Scientist: The surface this binder covers on its target, a MaoC family dehydratase from Hyphomicrobiales, combines strands, helices and the loops beside them.

The target sequence is: MTQPLYTFEDFRPGDVAEYGGLVVDRDEMVEFAKEYDPQPMHVSEKAAHGSMLGELIGSGWYTTGLLMRMNCDAFLIDSTSMGAPGVDSVEWRQPVRAGDRLRVRREVISARRSLSRSDVGIVKFVFDVLNQHDAVVMRQVGSIMFGRRREAA

The starting minibinder, 91 residues long, is: GVQVVELVARDEEGREVLRSRLEVSNPEAYRFLKRQGRWLERYAGAEAELEHLLNILRRLRRRFPDVDPGEQIRAAEEALREVRRAREAAQ

Predicted starting complex, target first:
Amino acid sequence: MTQPLYTFEDFRPGDVAEYGGLVVDRDEMVEFAKEYDPQPMHVSEKAAHGSMLGELIGSGWYTTGLLMRMNCDAFLIDSTSMGAPGVDSVEWRQPVRAGDRLRVRREVISARRSLSRSDVGIVKFVFDVLNQHDAVVMRQVGSIMFGRRREAA
Amino acid sequence: GVQVVELVARDEEGREVLRSRLEVSNPEAYRFLKRQGRWLERYAGAEAELEHLLNILRRLRRRFPDVDPGEQIRAAEEALREVRRAREAAQ
């Protein structure tokens, strides 16, 4: 059985990667909101008309889910990821609309070995989600735990 | 049971830049490809779609040893090189 493509050792402070290019689907955006964040500005153009911006925009939590999808597609599924203890911060900086094309700029802030597990490392990232105009619509800061590379026997 | 899965990458004008055809008899591998493939068209532009297709195919090879997508991976790598060369030449 081959090892995962990405392990703790593949993430060094200062590393930058860019990936994604995911198109925001209106119906997916709205269905998420109806279930999880049914504020008027998120559920239909008509309901959004009376809102502050007057237009249909995505839930910030939907955008956060798209970040996770793009991270999974790019590296997390093919990694030794063991999950995250939480998220340090999330900022929703600009509205996200149907048809937007979202991509990720990922920067490694720090990487350290776990104090309690020698086979685990902890990597802190900044994820910027950018739209087609290169504006940062969302920033997430948080750490992910990865298994360390196993030595060949 | 053999199922045929076609994964298509397109540019922003909708033109096919690559079509990959893979015959799969492993039902778990087939379900994996169908699930991951539904997201392929959500990535805009030839480079983004080809990068995602490569990720899908490389993951398939690692997780299902009885499936050999080597030809499809090589074709996608060539297509991606071509797209990147065309972008660089236009700069």
């Amino acid at each position: 059985m081959t090892q995962p493509l990405y392990t703790f050792e593949d993430f060094r402070p200062g590393d930058v990667a860019e990936y994604g290019g995911l198109v925001v689907d209106r119906d997916e955006m709205v269905e998420f909101a109806k279930e999880y964040d049914p504020q008027p500005m998120h559920v239909s153009e008509k309901a959004a008309h009376g809102s502050m911006l007057g237009e249909l925009i995505g839930s910030g939590w939907y955008t956060t889910g798209l970040l996770m999808r793009m991270n999974c597609d790019a590296f997390l599924i093919d990694s030794t990821s063991m999950g995250a203890p939480g998220v340090d911060s999330v900022e929703w900086r600009q509205p996200v609309r149907a048809g937007d094309r979202l991509r990720v700029r990922r920067e490694v802030i720090s990487a350290r070995r776990s104090l309690s597990r020698s086979d685990v490392g902890i990597v802190k990232f900044v994820f910027d989600v950018l739209n087609q105009h290169d504006a940062v619509v969302m920033r997430q800061v948080g750490s992910i735990m990865f298994g360390r590379r196993r030595e060949a026997a | 049971g053999v199922q045929v899965v076609e994964l298509v990458a397109r540019d922003e004008e909708g033109r096919e830049v690559l079509r990959s055809r893979l015959e799969v008899s492993n039902p778990e591998a087939y379900r994996f490809l169908k699930r991951q493939g539904r997201w392929l068209e959500r990535y805009a532009g030839a480079e983004a779609e080809l990068e995602h297709l490569l990720n899908i195919l490389r993951r398939l090879r690692r997780r299902f040893p009885d499936v050999d997508p080597g030809e499809q991976i090589r074709a996608a790598e060539e297509a991606l090189r071509e797209v990147r060369r065309a972008r660089e030449a236009a700069q």

How do they meet?

Colleague: The binder's first helix and the following loop lie along target G20 to V23, also reaching target E28 and R69. Its second helix covers target D73, I77 and D78. Every structure, gain, loss and neutral result here is a computational estimate, not a measurement.

Scientist: Is there any binding benefit from R42S+R59A?

Colleague: None; it's a predicted liability. Binder R42, in the first helix, hydrogen-bonds to the backbone of target V23 and forms a salt bridge with target E28. Binder R59, in the second, pairs with target D78. Short, neutral replacements cannot make those bridges, which may be why no reliable pose emerges.

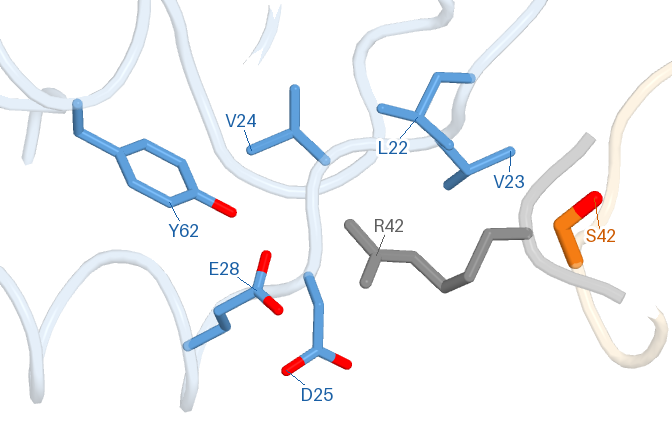
R42S overlaid on the earlier pose, with the old side chain gray, the new one orange, and target residues including V23 and E28 blue. Dashes in these pictures mark polar contacts in a single prediction; a bond that most other predictions lack is treated as absent in the text.

Scientist: Would Q36M+R42T+A48F+R59K bind any differently from the starting design?

Colleague: Yes, more weakly, by prediction. Binder Q36 only grazes target R69 and D73, and binder A48 grazes target G20, but both arginines are replaced again. Keeping a positive charge at binder position 59 isn't enough in this combination. The new contacts are too uncertain to assign blame.

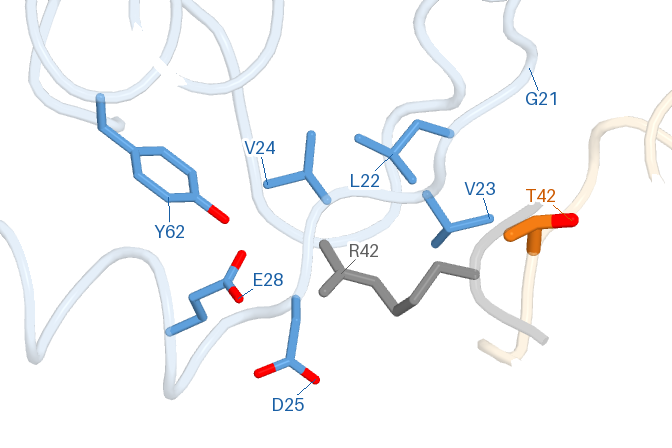
R42T overlaid on the earlier pose, near target V23, D25 and E28.

Scientist: Does R62M retain, exceed or fall short of the starting design's binding?

Colleague: It's predicted to fall short. Binder R62, in the second helix, rests against target L5 and makes a salt bridge with target D78. Methionine is long but uncharged, so the missing bridge is a plausible cause, though the variant's placement is uncertain.

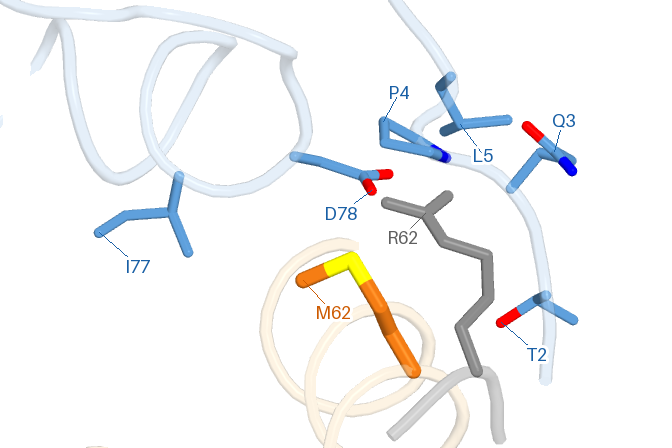
R62M beside target L5, I77 and D78.

Scientist: Is R42K+Y43M predicted to strengthen or weaken binding?

Colleague: Predicted to weaken it. Binder Y43, in the loop, lies across target G20, G21 and L22 and hydrogen-bonds to target D73. Methionine has neither ring nor hydroxyl, and lysine offers fewer hydrogen bonds than arginine. Either could matter; there's no dependable pose to consult.

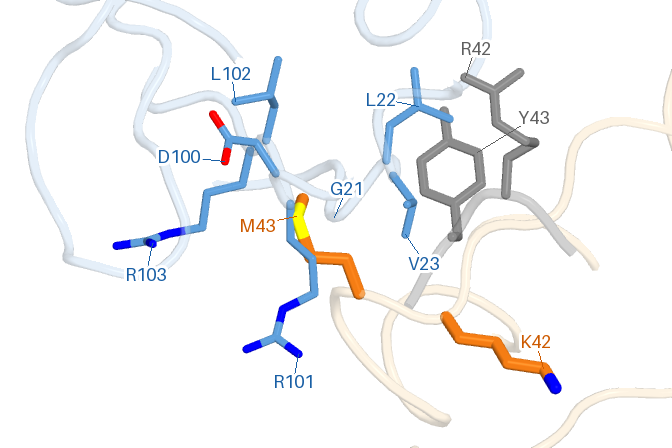
R42K+Y43M overlaid on the earlier pose, near target G21, L22, V23 and R101.

Scientist: Is Q36G+Y43K favourable or unfavourable for binding?

Colleague: Unfavourable, as modelled. The tyrosine's flat ring gives way to a flexible, charged chain, and glycine may loosen the binder's first helix. Lysine could in principle pair with target D73, but the new contacts are unresolved.

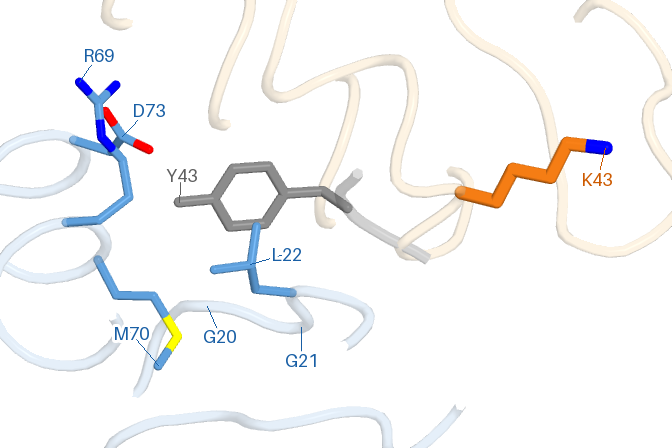
Y43K overlaid on the earlier pose, near target G20, L22 and D73.

Scientist: Any benefit from E12H+R42I+Y43P+R59N?

Colleague: None; it's computed to be a liability. Binder E12, in a loop, only brushes target R101, but the other swaps remove the side chains that bond to target E28, D73 and D78. Proline also constrains the backbone. With no settled pose, these effects can't be separated.

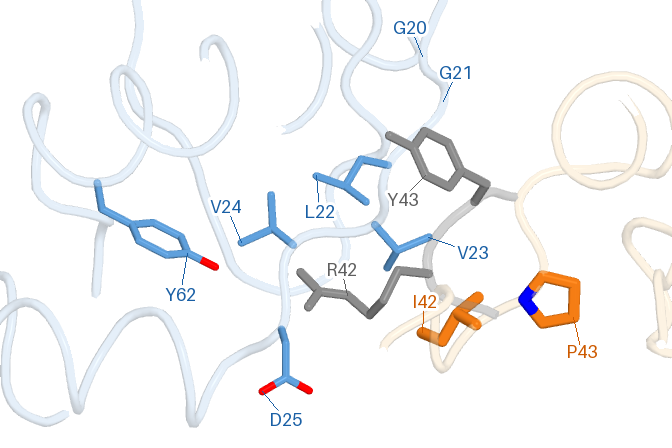
R42I+Y43P overlaid on the earlier pose, along target G20 to D25.

Scientist: Would H52L+R59F bind any differently?

Colleague: Yes, more strongly in the prediction, and it becomes the current lead. In the binder's second helix, L52 sits against target D73 as histidine does. Binder F59 gives up arginine's salt bridge to target D78 and hydrogen bond to the D73 backbone, yet still contacts target I77 and D78. Binder F32 now meets I77 too, while binder R62 loses some packing against D78. Nonpolar cover for that isoleucine may outweigh the lost bonds, but neither swap is tested alone.

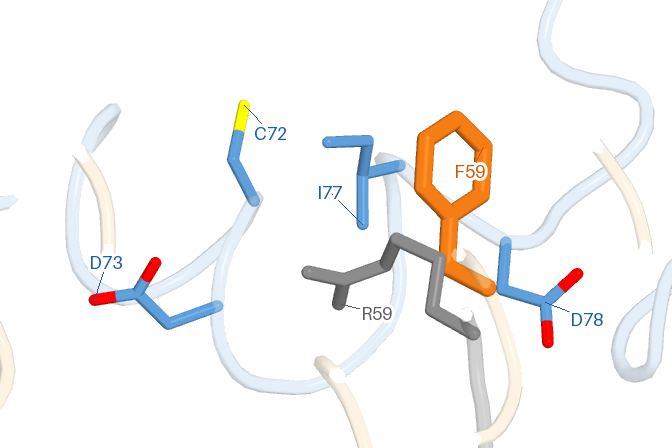
R59F beside target D73, I77 and D78.

Scientist: Does adding A44W retain, exceed or fall short of the current lead's binding?

Colleague: It's predicted to exceed it, so the swap is carried forward. Both residues in this binder loop make a backbone hydrogen bond with target G21 and lean on target R101. Tryptophan's broad ring probably gives that arginine more surface to lie against. The gain comes despite binder R42 losing its packing against target L22.

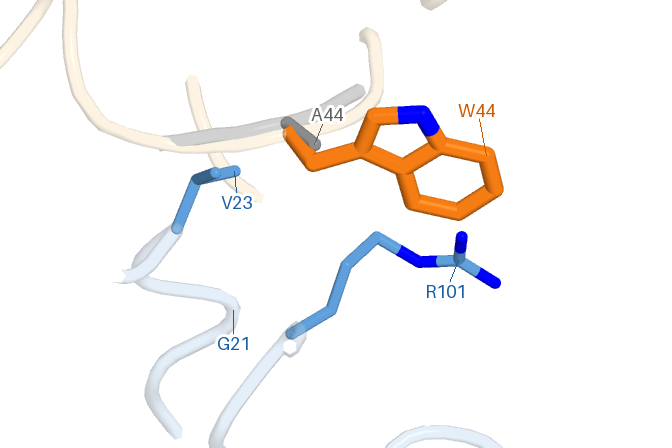
A44W beside target G21, V23 and R101.

Scientist: Should Q36R+W39R+W44A+F59R strengthen or weaken binding?

Colleague: It's predicted to weaken it greatly. In the current lead, binder Q36 hydrogen-bonds to target R69, and binder W39 nestles against target L22, L66 and R69. Arginines there may repel R69, and the other swaps undo changes from the improved variants. No trustworthy pose remains.

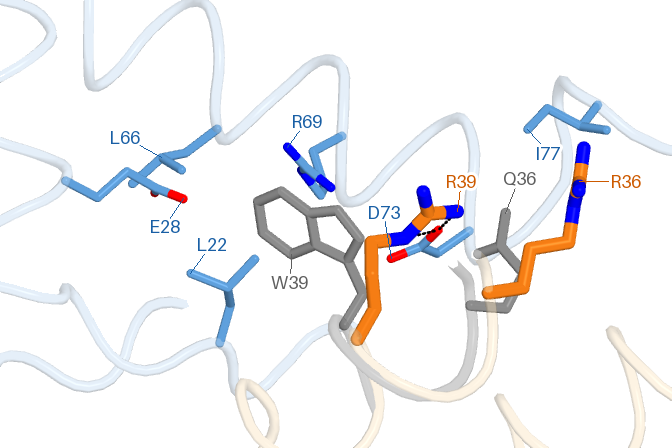
Q36R+W39R near target L22, L66, R69 and D73.

Scientist: Is R21P+A48N+N55P+F59R favourable or unfavourable?

Colleague: Strongly unfavourable, by prediction. Binder R21 has no lasting target contact and A48 very little, while binder N55 hydrogen-bonds to the backbone of target D73. Prolines in a strand and a helix could disturb the binder's fold, and the ring against target I77 goes too. The variant can't be placed reliably, so that is inference.

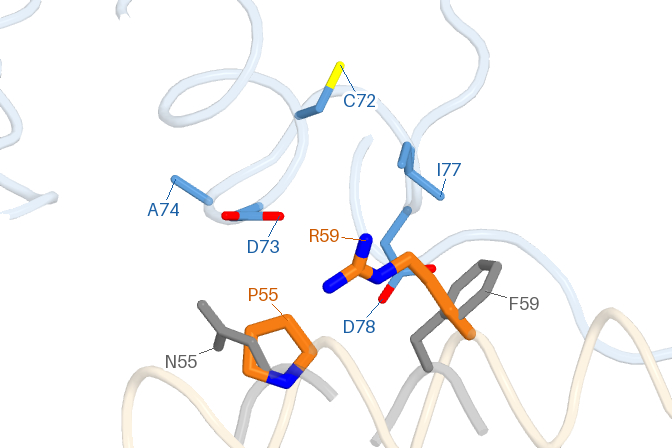
N55P+F59R near target D73, A74, I77 and D78.

Scientist: Does F32V+R42H+L52A+R62G bring any benefit?

Colleague: None; it's a large predicted liability. It removes the arginines that pair with target E28 and D78, and shrinks the side chains beside target I77 and D73. Lost charge pairing and thinner packing could both contribute, although the new arrangement is unclear.

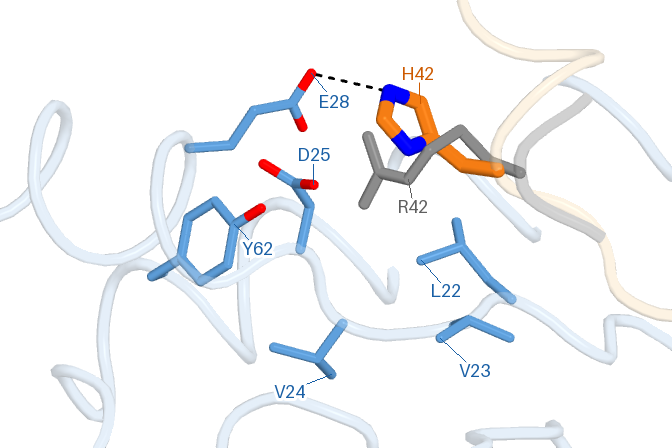
R42H near target V23, D25 and E28.

Scientist: Would E49S+L52Q+N55R+P69V bind any differently from the current lead?

Colleague: Yes, more strongly as modelled, and all four swaps join the current lead. Binder Q52 keeps the contact with target D73, while R55 trades asparagine's hydrogen bond for packing against target A74. Binder Y43 stops packing against D73 but still hydrogen-bonds to it. Binder positions 49 and 69 make no stable target contact before or after. Polar and positive side chains may suit the aspartate's surroundings, but the contacts don't clearly explain the gain.

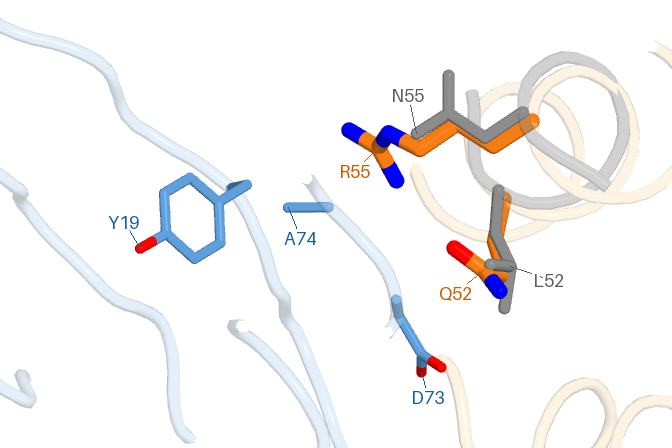
L52Q+N55R beside target Y19, D73 and A74.

Scientist: Does W39Q retain, exceed or fall short of that binding?

Colleague: It falls far short in the prediction. Binder W39 spans target L22, E28, L66 and R69; glutamine keeps only R69. Binder R42 also loses a hydrogen bond to the backbone of target V23, and its new salt bridge with target D25 doesn't compensate. This lone swap suggests that covering the target's leucines with a large ring matters greatly.

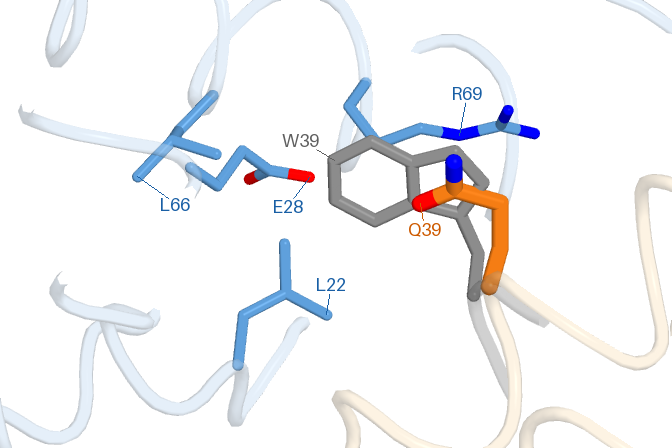
W39Q among target L22, E28, L66 and R69.

Scientist: Is Y43E+Q52A expected to strengthen or weaken binding?

Colleague: Expected to weaken it sharply. Both original binder residues touch target D73. Glutamate would bring a like charge near it and remove the ring lying over the target's glycines, while alanine offers little reach. That is plausible chemistry, without a firm pose to confirm it.

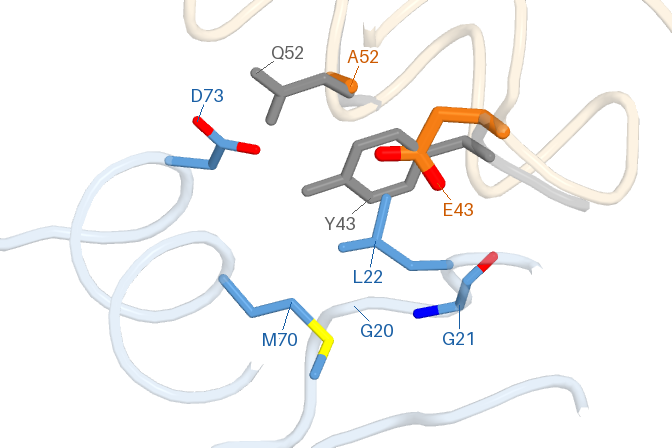
Y43E+Q52A overlaid on the earlier pose, near target G20, G21, L22 and D73.

Scientist: Is L7I+A86V favourable or unfavourable?

Colleague: Neither; it looks neutral in the prediction, and the current lead stands. These positions, in the binder's first strand and third helix, have no persistent target contact in either form, and both stay nonpolar.

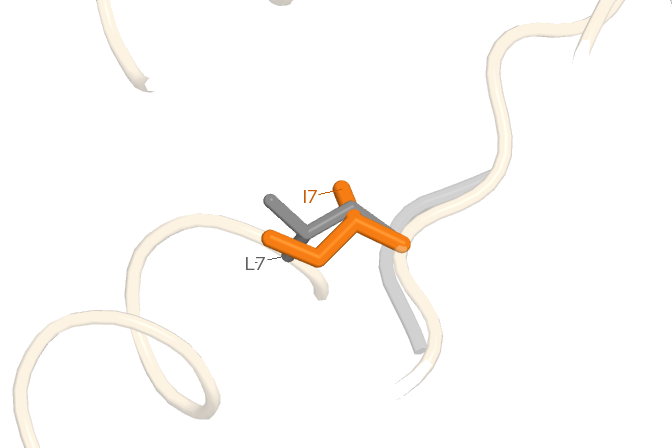
L7I, with no target residue close enough to be drawn.

Scientist: Any binding benefit from A48L+R55Q?

Colleague: None; the predicted cost is large. Binder L48 merely skims target G20 and G21, adding little over alanine. Binder R55 sits against target A74, whereas glutamine only brushes target Y6 and A74. That looser contact may be responsible, but the bulkier leucine can't be excluded.

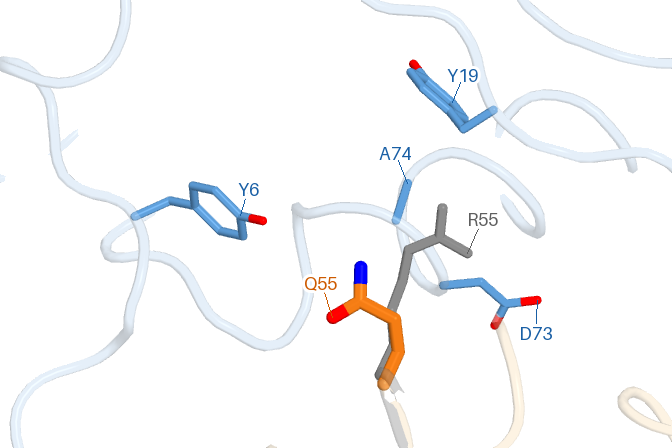
R55Q near target Y6, Y19, D73 and A74.

Scientist: Which design comes out best overall?

Colleague: The one carrying A44W+E49S+H52Q+N55R+R59F+P69V. It is predicted to bind far better than the start, and its interface is modelled with confidence.

Its sequence is: GVQVVELVARDEEGREVLRSRLEVSNPEAYRFLKRQGRWLERYWGAEASLEQLLRILRFLRRRFPDVDVGEQIRAAEEALREVRRAREAAQ

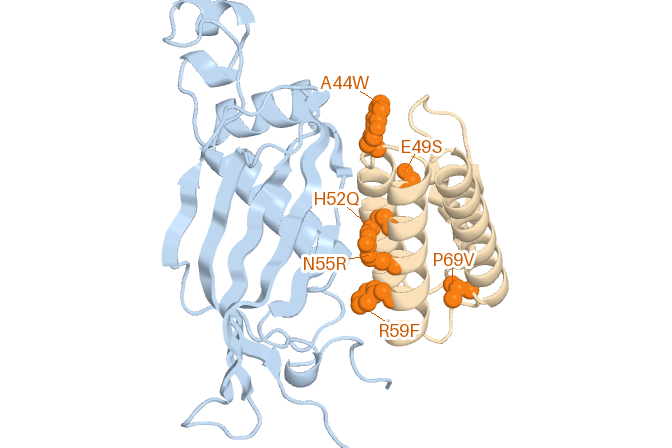
The final complex, with the target pale blue, the binder pale orange, and side chains that differ from the start as orange spheres.

Scientist: So what does this target want from a binder?

Colleague: The predictions favour aromatic rings flanked by charge pairs. Single swaps give the clearest evidence: tryptophan at binder position 39 over target L22 and L66, tryptophan at 44 against target R101, and arginine at 62 pairing with target D78.

Combined swaps support, less directly, binder R42 for target E28, Y43 for target G20 to L22 and D73, and F59 for target I77. They also favour binder Q52 and R55 beside target D73 and A74. Backbone hydrogen bonds from binder positions 42 and 44 to target V23 and G21 hold the binder along the target's strand.

The predictions argue against trading those rings for polar or charged chains, trimming the interface arginines without supplying other packing, and probably putting prolines in helices or strands. A salt bridge is not always worth keeping, though: beside target I77, the favoured designs carry a nonpolar ring instead.